Interviewer: The target is a winged helix-turn-helix transcriptional regulator from Treponema, possibly just one domain of it: MRWWSETTQKVFDLIKANPHISRKQLCDELNINPSAVQKNIKKLKDQNAIKRQGGSKGGHWKIIRTEIKR

The starting nanobody, numbered sequentially along the chain, is: DVQLVESGGGLVQAGGSLRVSCAASGRTFSILITGWFRQAPGKEREFVAAILAKYGITYYADSVKGRFTISRDSAKNTVYLQMNSLKPEDTAVYYCAAWLLDRVGYYPSEESYNYWGQGTQVTVSS

Folding the sequences together gives this model.
């Protein structure tokens, strides 16, 4: 288990509360640029914390739980 | 677990202001989001506002934007809803709700919230 940066944790928590959140909304809420948003999203994807799940009219985020605490 | 207790409801004239409070106890450090919902007589419960208090990020229903402000006092584990420019259609029972860090949902959907207070009555007279 490794620690996310504060920004990565913020992105994760925002997705947990709004699976339809856009990159623009993440930029606006966190006051960071698009490349920073993409970097944090990539980190979350690479660590199997989130994935993009799509429908016919776009997609939404899904939280993947790779470890289950008992 | 988490317990939520609303307070501050009452009778107020149209155009007036009122602040309702939601005091949280229990595993409060684990709360992801706290929200306010309201239910008017004969209507379904509807989303009003929500806050991710850890980050100060807020959401509002369109019907209350610009009039209502949700905020948190970090020292008191208490979330507030400041209601300004009140209208008779704001009359409702206001409910505080929350869900924890281990839960995933969507902030305007009441089914996402698994902890609820008892409600506090707000009545706006014309």
């Amino acid at each position: 288990m490794r620690w996310w940066s504060e920004t990565t944790q913020k992105v994760f928590d925002l997705i947990k509360a709004n699976p339809h959140i856009s990159r623009k909304q993440l930029c606006d809420e966190l006051n960071i640029n698009p490349s920073a948003v993409q970097k944090n999203i990539k980190k979350l994807k690479d660590q199997n914390a989130i994935k993009r799940q799509g429908g016919s009219k776009g997609g939404h985020w899904k939280i993947i739980r790779t470890e289950i605490k008992r | 677990d988490v317990q939520l207790v609303e307070s501050g409801g009452g009778l107020v004239q149209a155009g007036g202001s009122l602040r309702v409070s939601c005091a949280a106890s229990g595993r409060t450090f684990s709360i992801l989001i706290t929200g306010w919902f309201r239910q008017a007589p004969g209507k379904e419960r509807e989303f009003v506002a929500a806050i991710l208090a850890k980050y100060g990020i807020t959401y509002y229903a369109d019907s209350v934007k610009g009039r209502f402000t949700i905020s948190r006092d970090s020292a008191k584990n208490t979330v507030y809803l400041q209601m300004n420019s009140l209208k008779p259609e704001d009359t409702a029972v206001y409910y505080c709700a929350a869900w924890l860090l281990d839960r995933v949902g969507y902030y305007p959907s009441e089914e996402s919230y698994n902890y609820w207070g008892q409600g506090t009555q707000v009545t706006v007279s014309s």

Designer: Every structure and outcome here is a computational prediction, and none is an assay result.

Interviewer: The first trial is p.Tyr55Glu, in the nanobody's CDR2. Is its predicted effect on affinity positive, negative, or null?

Designer: Negative. Tyr55 rests against the target's helical Lys10 and Asp13 and hydrogen-bonds to Asp13. Glutamate still touches both, but replaces that bond with a probably unfavorable meeting of negative charges. The binder's Leu52 also loses target Ala17. The starting design remains the running best.

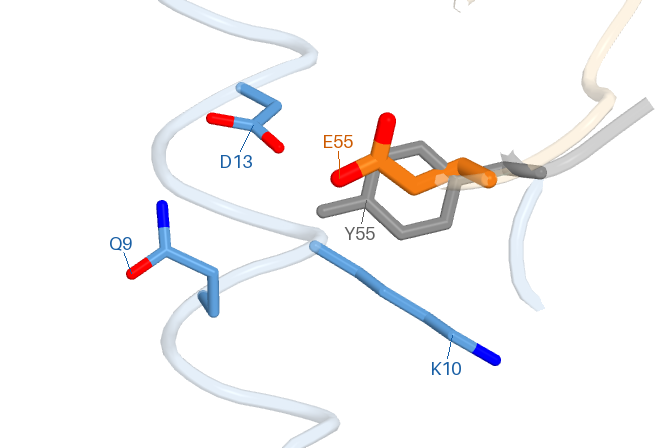
The p.Tyr55Glu site near target Lys10 and Asp13, with the old side chain gray, the new one orange and target residues blue. Each close-up shows one of several predicted models, with close polar atoms joined by dashes; the text follows the consensus of the predictions, so the two can differ.

Interviewer: Is p.Ile57Pro, also in CDR2, tolerated without loss of predicted affinity?

Designer: No, predicted affinity is lost. Proline keeps isoleucine's contacts with target Leu14 and Glu29, but elsewhere the binder's Leu52 leaves target Ala17, while its Val104 and Gly105 lose their hold on target Lys16. Proline's constrained backbone may shift how the nanobody sits.

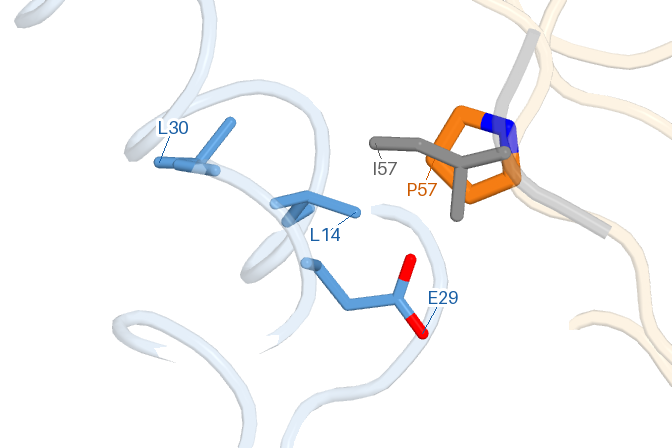
The p.Ile57Pro site with target Leu14 and Glu29.

Interviewer: How's modelled binding affected by p.Tyr59Trp, further along CDR2?

Designer: Negatively. Tyrosine only grazes target Leu14, whereas the larger tryptophan lies against it. Meanwhile, the binder's Ile33 replaces its Leu52 against target Ala17. These contacts don't readily explain the decline.

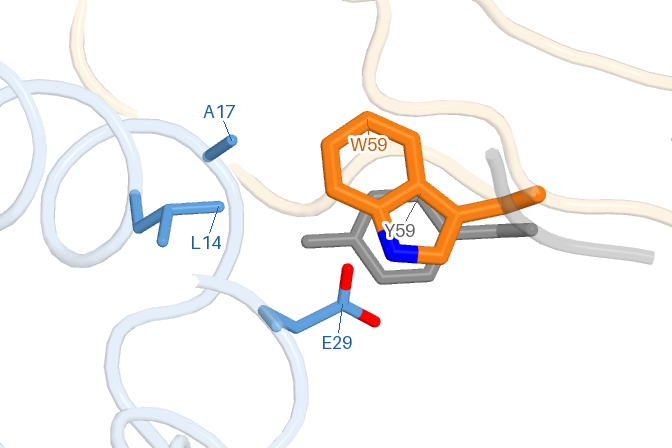
The p.Tyr59Trp site with target Leu14, Ala17 and Glu29.

Interviewer: Can you tell me whether p.Ile57Leu improves or worsens predicted binding?

Designer: It worsens the prediction. Isoleucine sits snugly against target Leu14 and Glu29, and leucine hardly reaches either. The two are equally large and similarly hydrophobic but branch at different carbons, so shape seems to matter here.

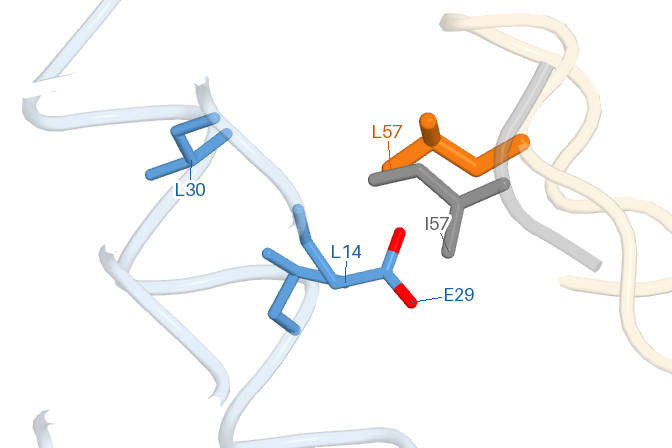
The p.Ile57Leu site with target Leu14 and Glu29.

Interviewer: Explain how p.Trp99Lys, in CDR3, changes computed binding.

Designer: It erodes computed binding. Tryptophan covers target Ala17, while lysine just brushes it and target Lys16. The binder's Ile33 picks up Ala17, but its Val104 loses Lys16. A flexible, charged chain is probably a poor substitute for a broad ring over alanine's methyl group.

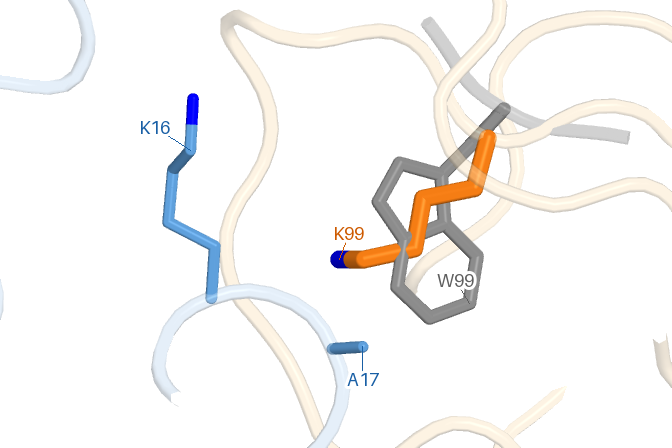
The p.Trp99Lys site with target Lys16 and Ala17.

Interviewer: Is the expected effect of p.Gly105Trp, in CDR3, positive, negative, or null?

Designer: Strongly negative. Gly105 makes a backbone-to-backbone hydrogen bond with target Lys16. With tryptophan, the complex can't be modelled reliably, so the new contacts are unknown. Such a close approach may leave no room for a large ring, or may depend on glycine's backbone freedom.

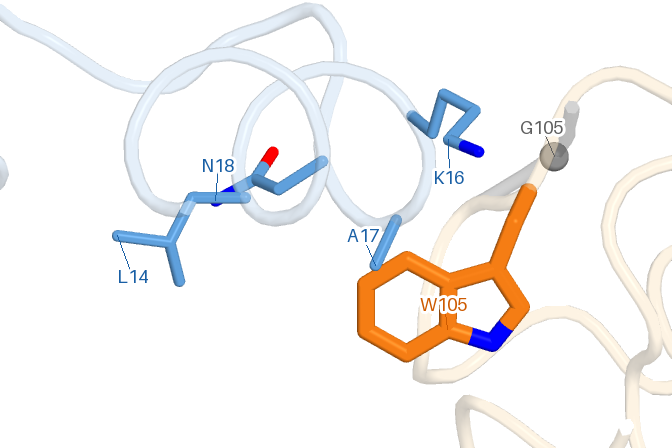
The p.Gly105Trp variant laid onto the earlier design's pose, with target Lys16, Ala17 and Asn18.

Interviewer: Is p.Tyr59Thr tolerated without loss of predicted affinity?

Designer: No, the predicted loss is large, and the binding arrangement becomes uncertain. Tyrosine's faint contact with target Leu14 doesn't account for that. Since tryptophan also falls short, though by less, the aromatic ring may support the binder's own structure, with tyrosine fitting best.

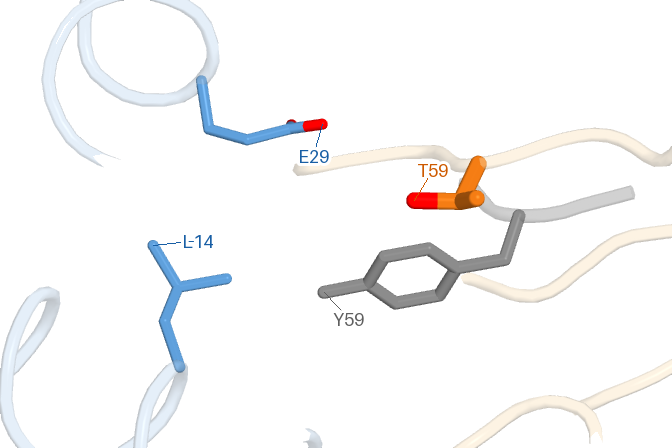
The p.Tyr59Thr site with target Leu14 and Glu29.

Interviewer: How's computed binding affected by p.Trp99Phe?

Designer: Negatively. Phenylalanine still meets target Ala17, and the binder's Ile33 joins it there. However, the binder's Leu52 loses Ala17 and its Val104 loses target Lys16. As lysine also falls short, tryptophan's size may count along with its aromatic character.

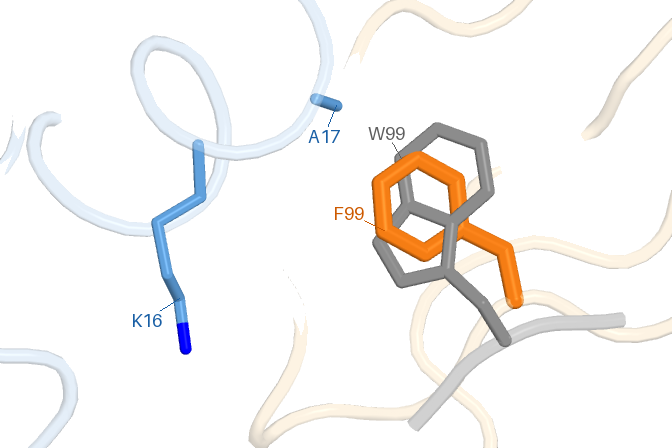
The p.Trp99Phe site with target Lys16 and Ala17.

Interviewer: Can you tell me whether p.Arg103Ser, in CDR3, improves or worsens modelled binding?

Designer: It improves modelled binding, so this becomes the running best. Arginine skims target Lys16, and serine skims Lys16 and Thr66. The binder's Ile33 replaces its Leu52 on target Ala17, while Val104's packing and Gly105's backbone bond with target Lys16 disappear. The contacts don't explain the gain, though removing a long, positive side chain near a target lysine may ease repulsion.

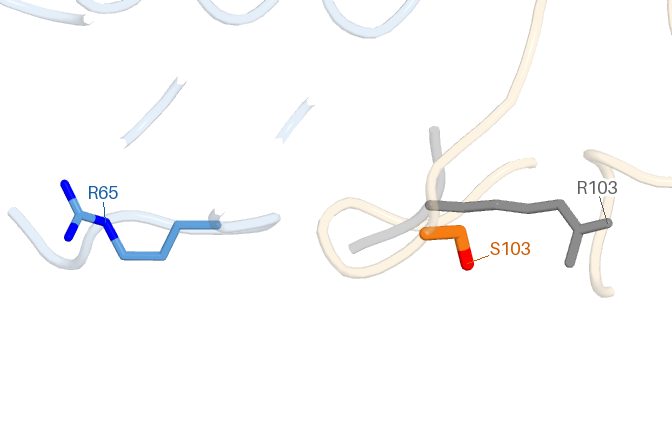
The p.Arg103Ser site with target Arg65.

Interviewer: With Ser103 carried forward, explain briefly how p.Tyr55Asn changes predicted binding.

Designer: It erodes predicted binding severely, leaving no dependable model of the complex. Tyrosine both covers target Lys10 and Asp13 and hydrogen-bonds to Asp13. Asparagine can form hydrogen bonds too, but probably lacks the reach and surface to do both jobs.

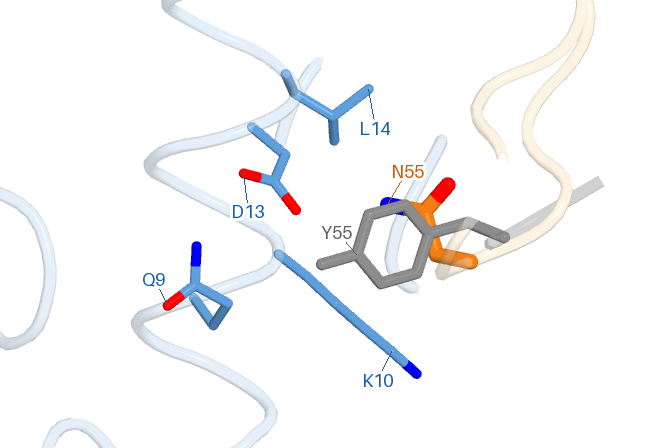
The p.Tyr55Asn site with target Lys10 and Asp13.

Interviewer: Is the effect of p.Ile57Arg on computed affinity positive, negative, or null?

Designer: Negative. Arginine keeps the contact with target Glu29 and adds a salt bridge to it, but gives up isoleucine's packing on target Leu14. The binder's Tyr55 also loses its hydrogen bond to target Asp13. The charge pair apparently can't repay those losses.

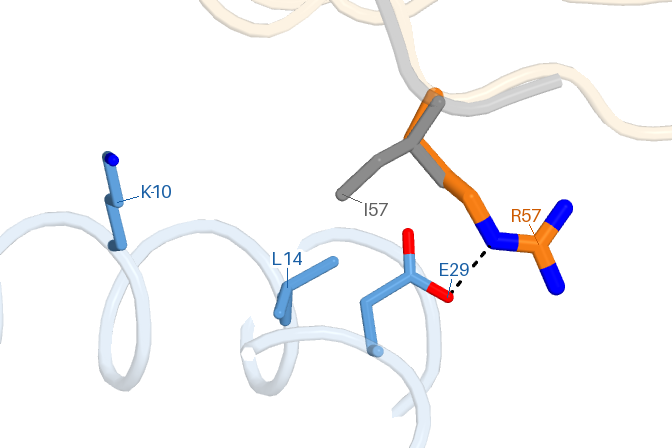
The p.Ile57Arg site with target Lys10, Leu14 and Glu29.

Interviewer: Is p.Tyr55Arg tolerated without loss of expected affinity?

Designer: No, expected affinity drops sharply. Arginine could in principle pair with target Asp13, where tyrosine hydrogen-bonds, but it could also repel target Lys10, and no trustworthy pose emerges to tell us. With acidic, neutral and basic replacements all faring worse, the ring and its hydroxyl seem more important than charge.

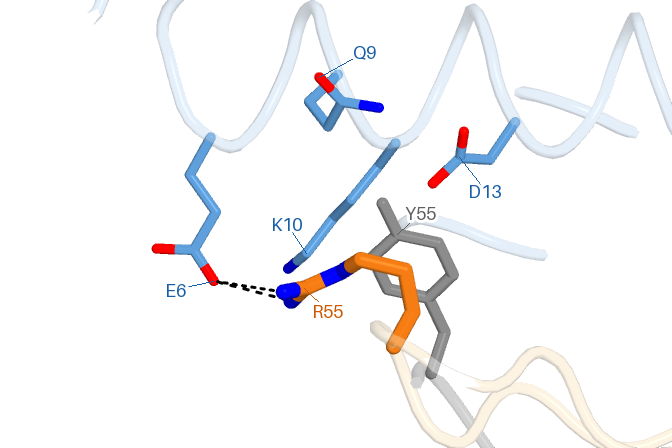
The p.Tyr55Arg site with target Glu6, Lys10 and Asp13.

Interviewer: How's predicted binding affected by p.Lys54Phe, in CDR2?

Designer: Negatively. Lysine lightly touches target Gln9 and Asp13, whereas phenylalanine leans on Arg70, the last residue of the target sequence. A positive charge near Asp13 may be worth more than contact with a chain end that could be mobile.

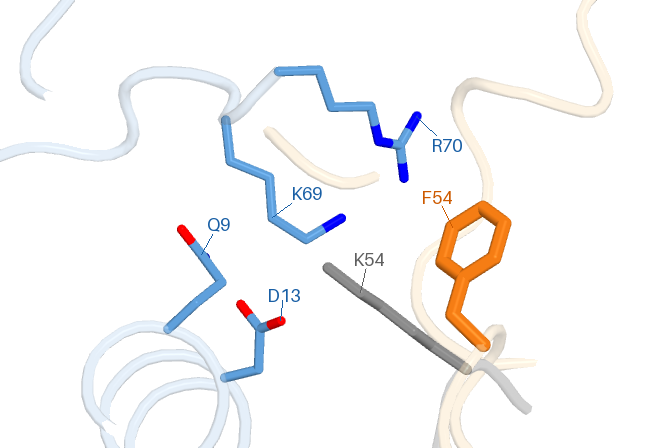
The p.Lys54Phe site with target Gln9, Asp13 and Arg70.

Interviewer: Can you tell me whether p.Trp99Asp improves or worsens computed binding?

Designer: It greatly worsens computed binding, and the nanobody can't be placed with confidence. In the running best, Trp99 lies against both Lys16 and Ala17 of the target. Aspartate is small and costly to bury, so it probably can't supply the broad nonpolar surface that lysine and phenylalanine also fail to match.

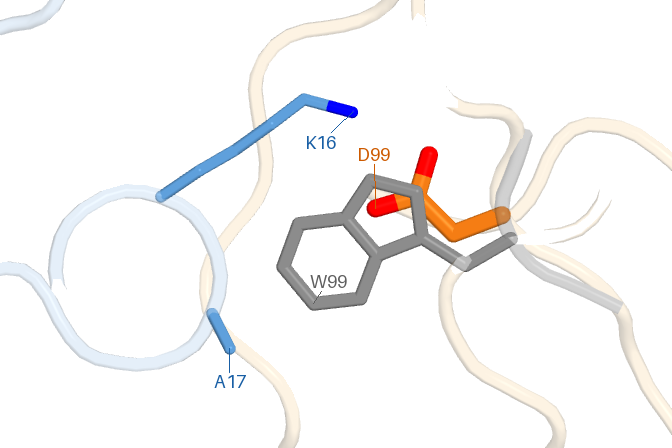
The p.Trp99Asp site with target Lys16 and Ala17.

Interviewer: Explain how p.Tyr106Arg, in CDR3, changes modelled binding.

Designer: It erodes modelled binding badly, with no reliable pose to inspect. Tyr106 spreads across the target loop of Asn18, Pro19 and His20. Aromatic rings often pack well against proline and histidine, and a flexible, charged arginine may be unable to reproduce that fit.

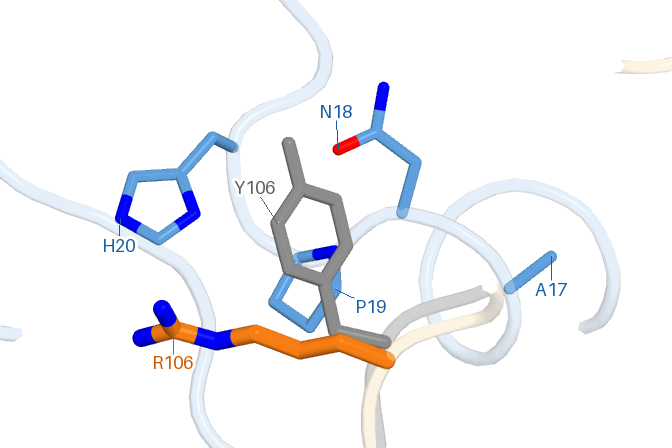
The p.Tyr106Arg site with target Asn18, Pro19 and His20.

Interviewer: Is the predicted effect of p.Lys54Glu positive, negative, or null?

Designer: Negative. In place of lysine's light contact with target Gln9 and Asp13, glutamate forms a salt bridge with target Arg70 but brings a like charge close to Asp13. Both replacements here engage Arg70 and both fare worse, which suggests that complementing Asp13 matters more.

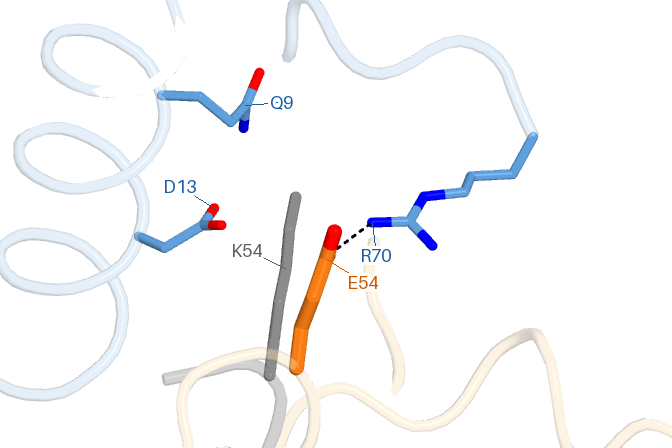
The p.Lys54Glu site with target Gln9, Asp13 and Arg70.

Interviewer: Is p.Leu32Phe, in CDR1, tolerated without loss of predicted affinity?

Designer: Yes, and predicted affinity even improves, making this the running best. Leucine contacts target Asp13 and Lys16, and phenylalanine keeps both while reaching Ala17. The binder's Lys54 now forms a salt bridge with Asp13, and its Ser103 gains a backbone hydrogen bond to Lys16. The larger ring seems to fill out this helix face and help other residues settle against it.

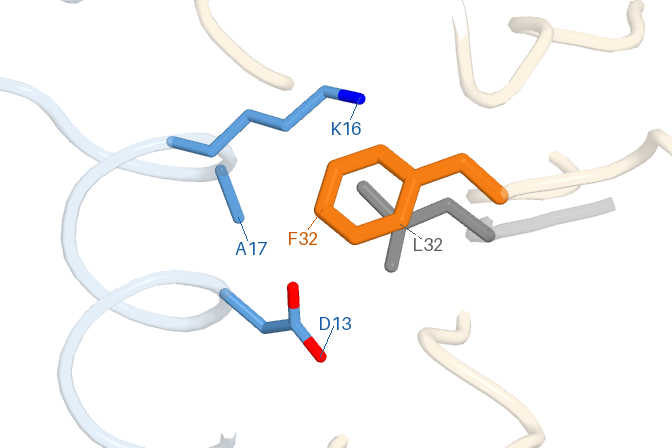
The p.Leu32Phe site with target Asp13, Lys16 and Ala17.

Interviewer: Which design is best overall?

Designer: The one carrying p.Arg103Ser and p.Leu32Phe. It is predicted to bind far better than the starting nanobody, and its interface is modelled with confidence. Its sequence is: DVQLVESGGGLVQAGGSLRVSCAASGRTFSIFITGWFRQAPGKEREFVAAILAKYGITYYADSVKGRFTISRDSAKNTVYLQMNSLKPEDTAVYYCAAWLLDSVGYYPSEESYNYWGQGTQVTVSS

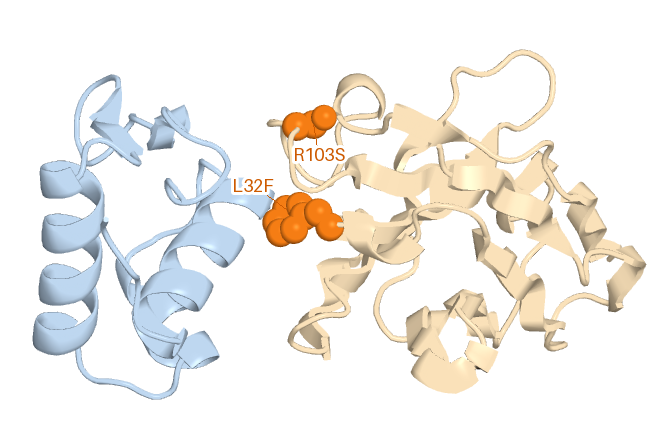
The whole final complex, with the target pale blue, the binder pale orange and the side chains from p.Leu32Phe and p.Arg103Ser as orange spheres.

Interviewer: So what does this target want from a binder?

Designer: The predictions favor close, largely aromatic coverage of the target helix carrying Lys10, Asp13, Leu14, Lys16 and Ala17, and of the loop after it. On the binder, that means phenylalanine at 32 and tryptophan at 99 over target Lys16 and Ala17, tyrosine at 55 bonding to target Asp13, and tyrosine at 106 across the target loop. Isoleucine at 57 suits target Leu14 and Glu29, and lysine at 54 complements Asp13.

They also favor serine over arginine at binder position 103, glycine over tryptophan at 105, and keeping Tyr59 despite its slight contact. The binder's Leu101 and Tyr107 supply backbone hydrogen bonds to target Lys16 and Ala17, respectively, while its Ile33 meets Ala17 and its Val104 meets target Ile63, though no trial tests those positions.

The changes to avoid, according to the predictions, are replacing the interface's aromatic rings with small or charged side chains, putting acids beside target Asp13, and trading packing on target Leu14 for a salt bridge. Extra contact with target Arg70 brings no predicted benefit in either mutation that makes it.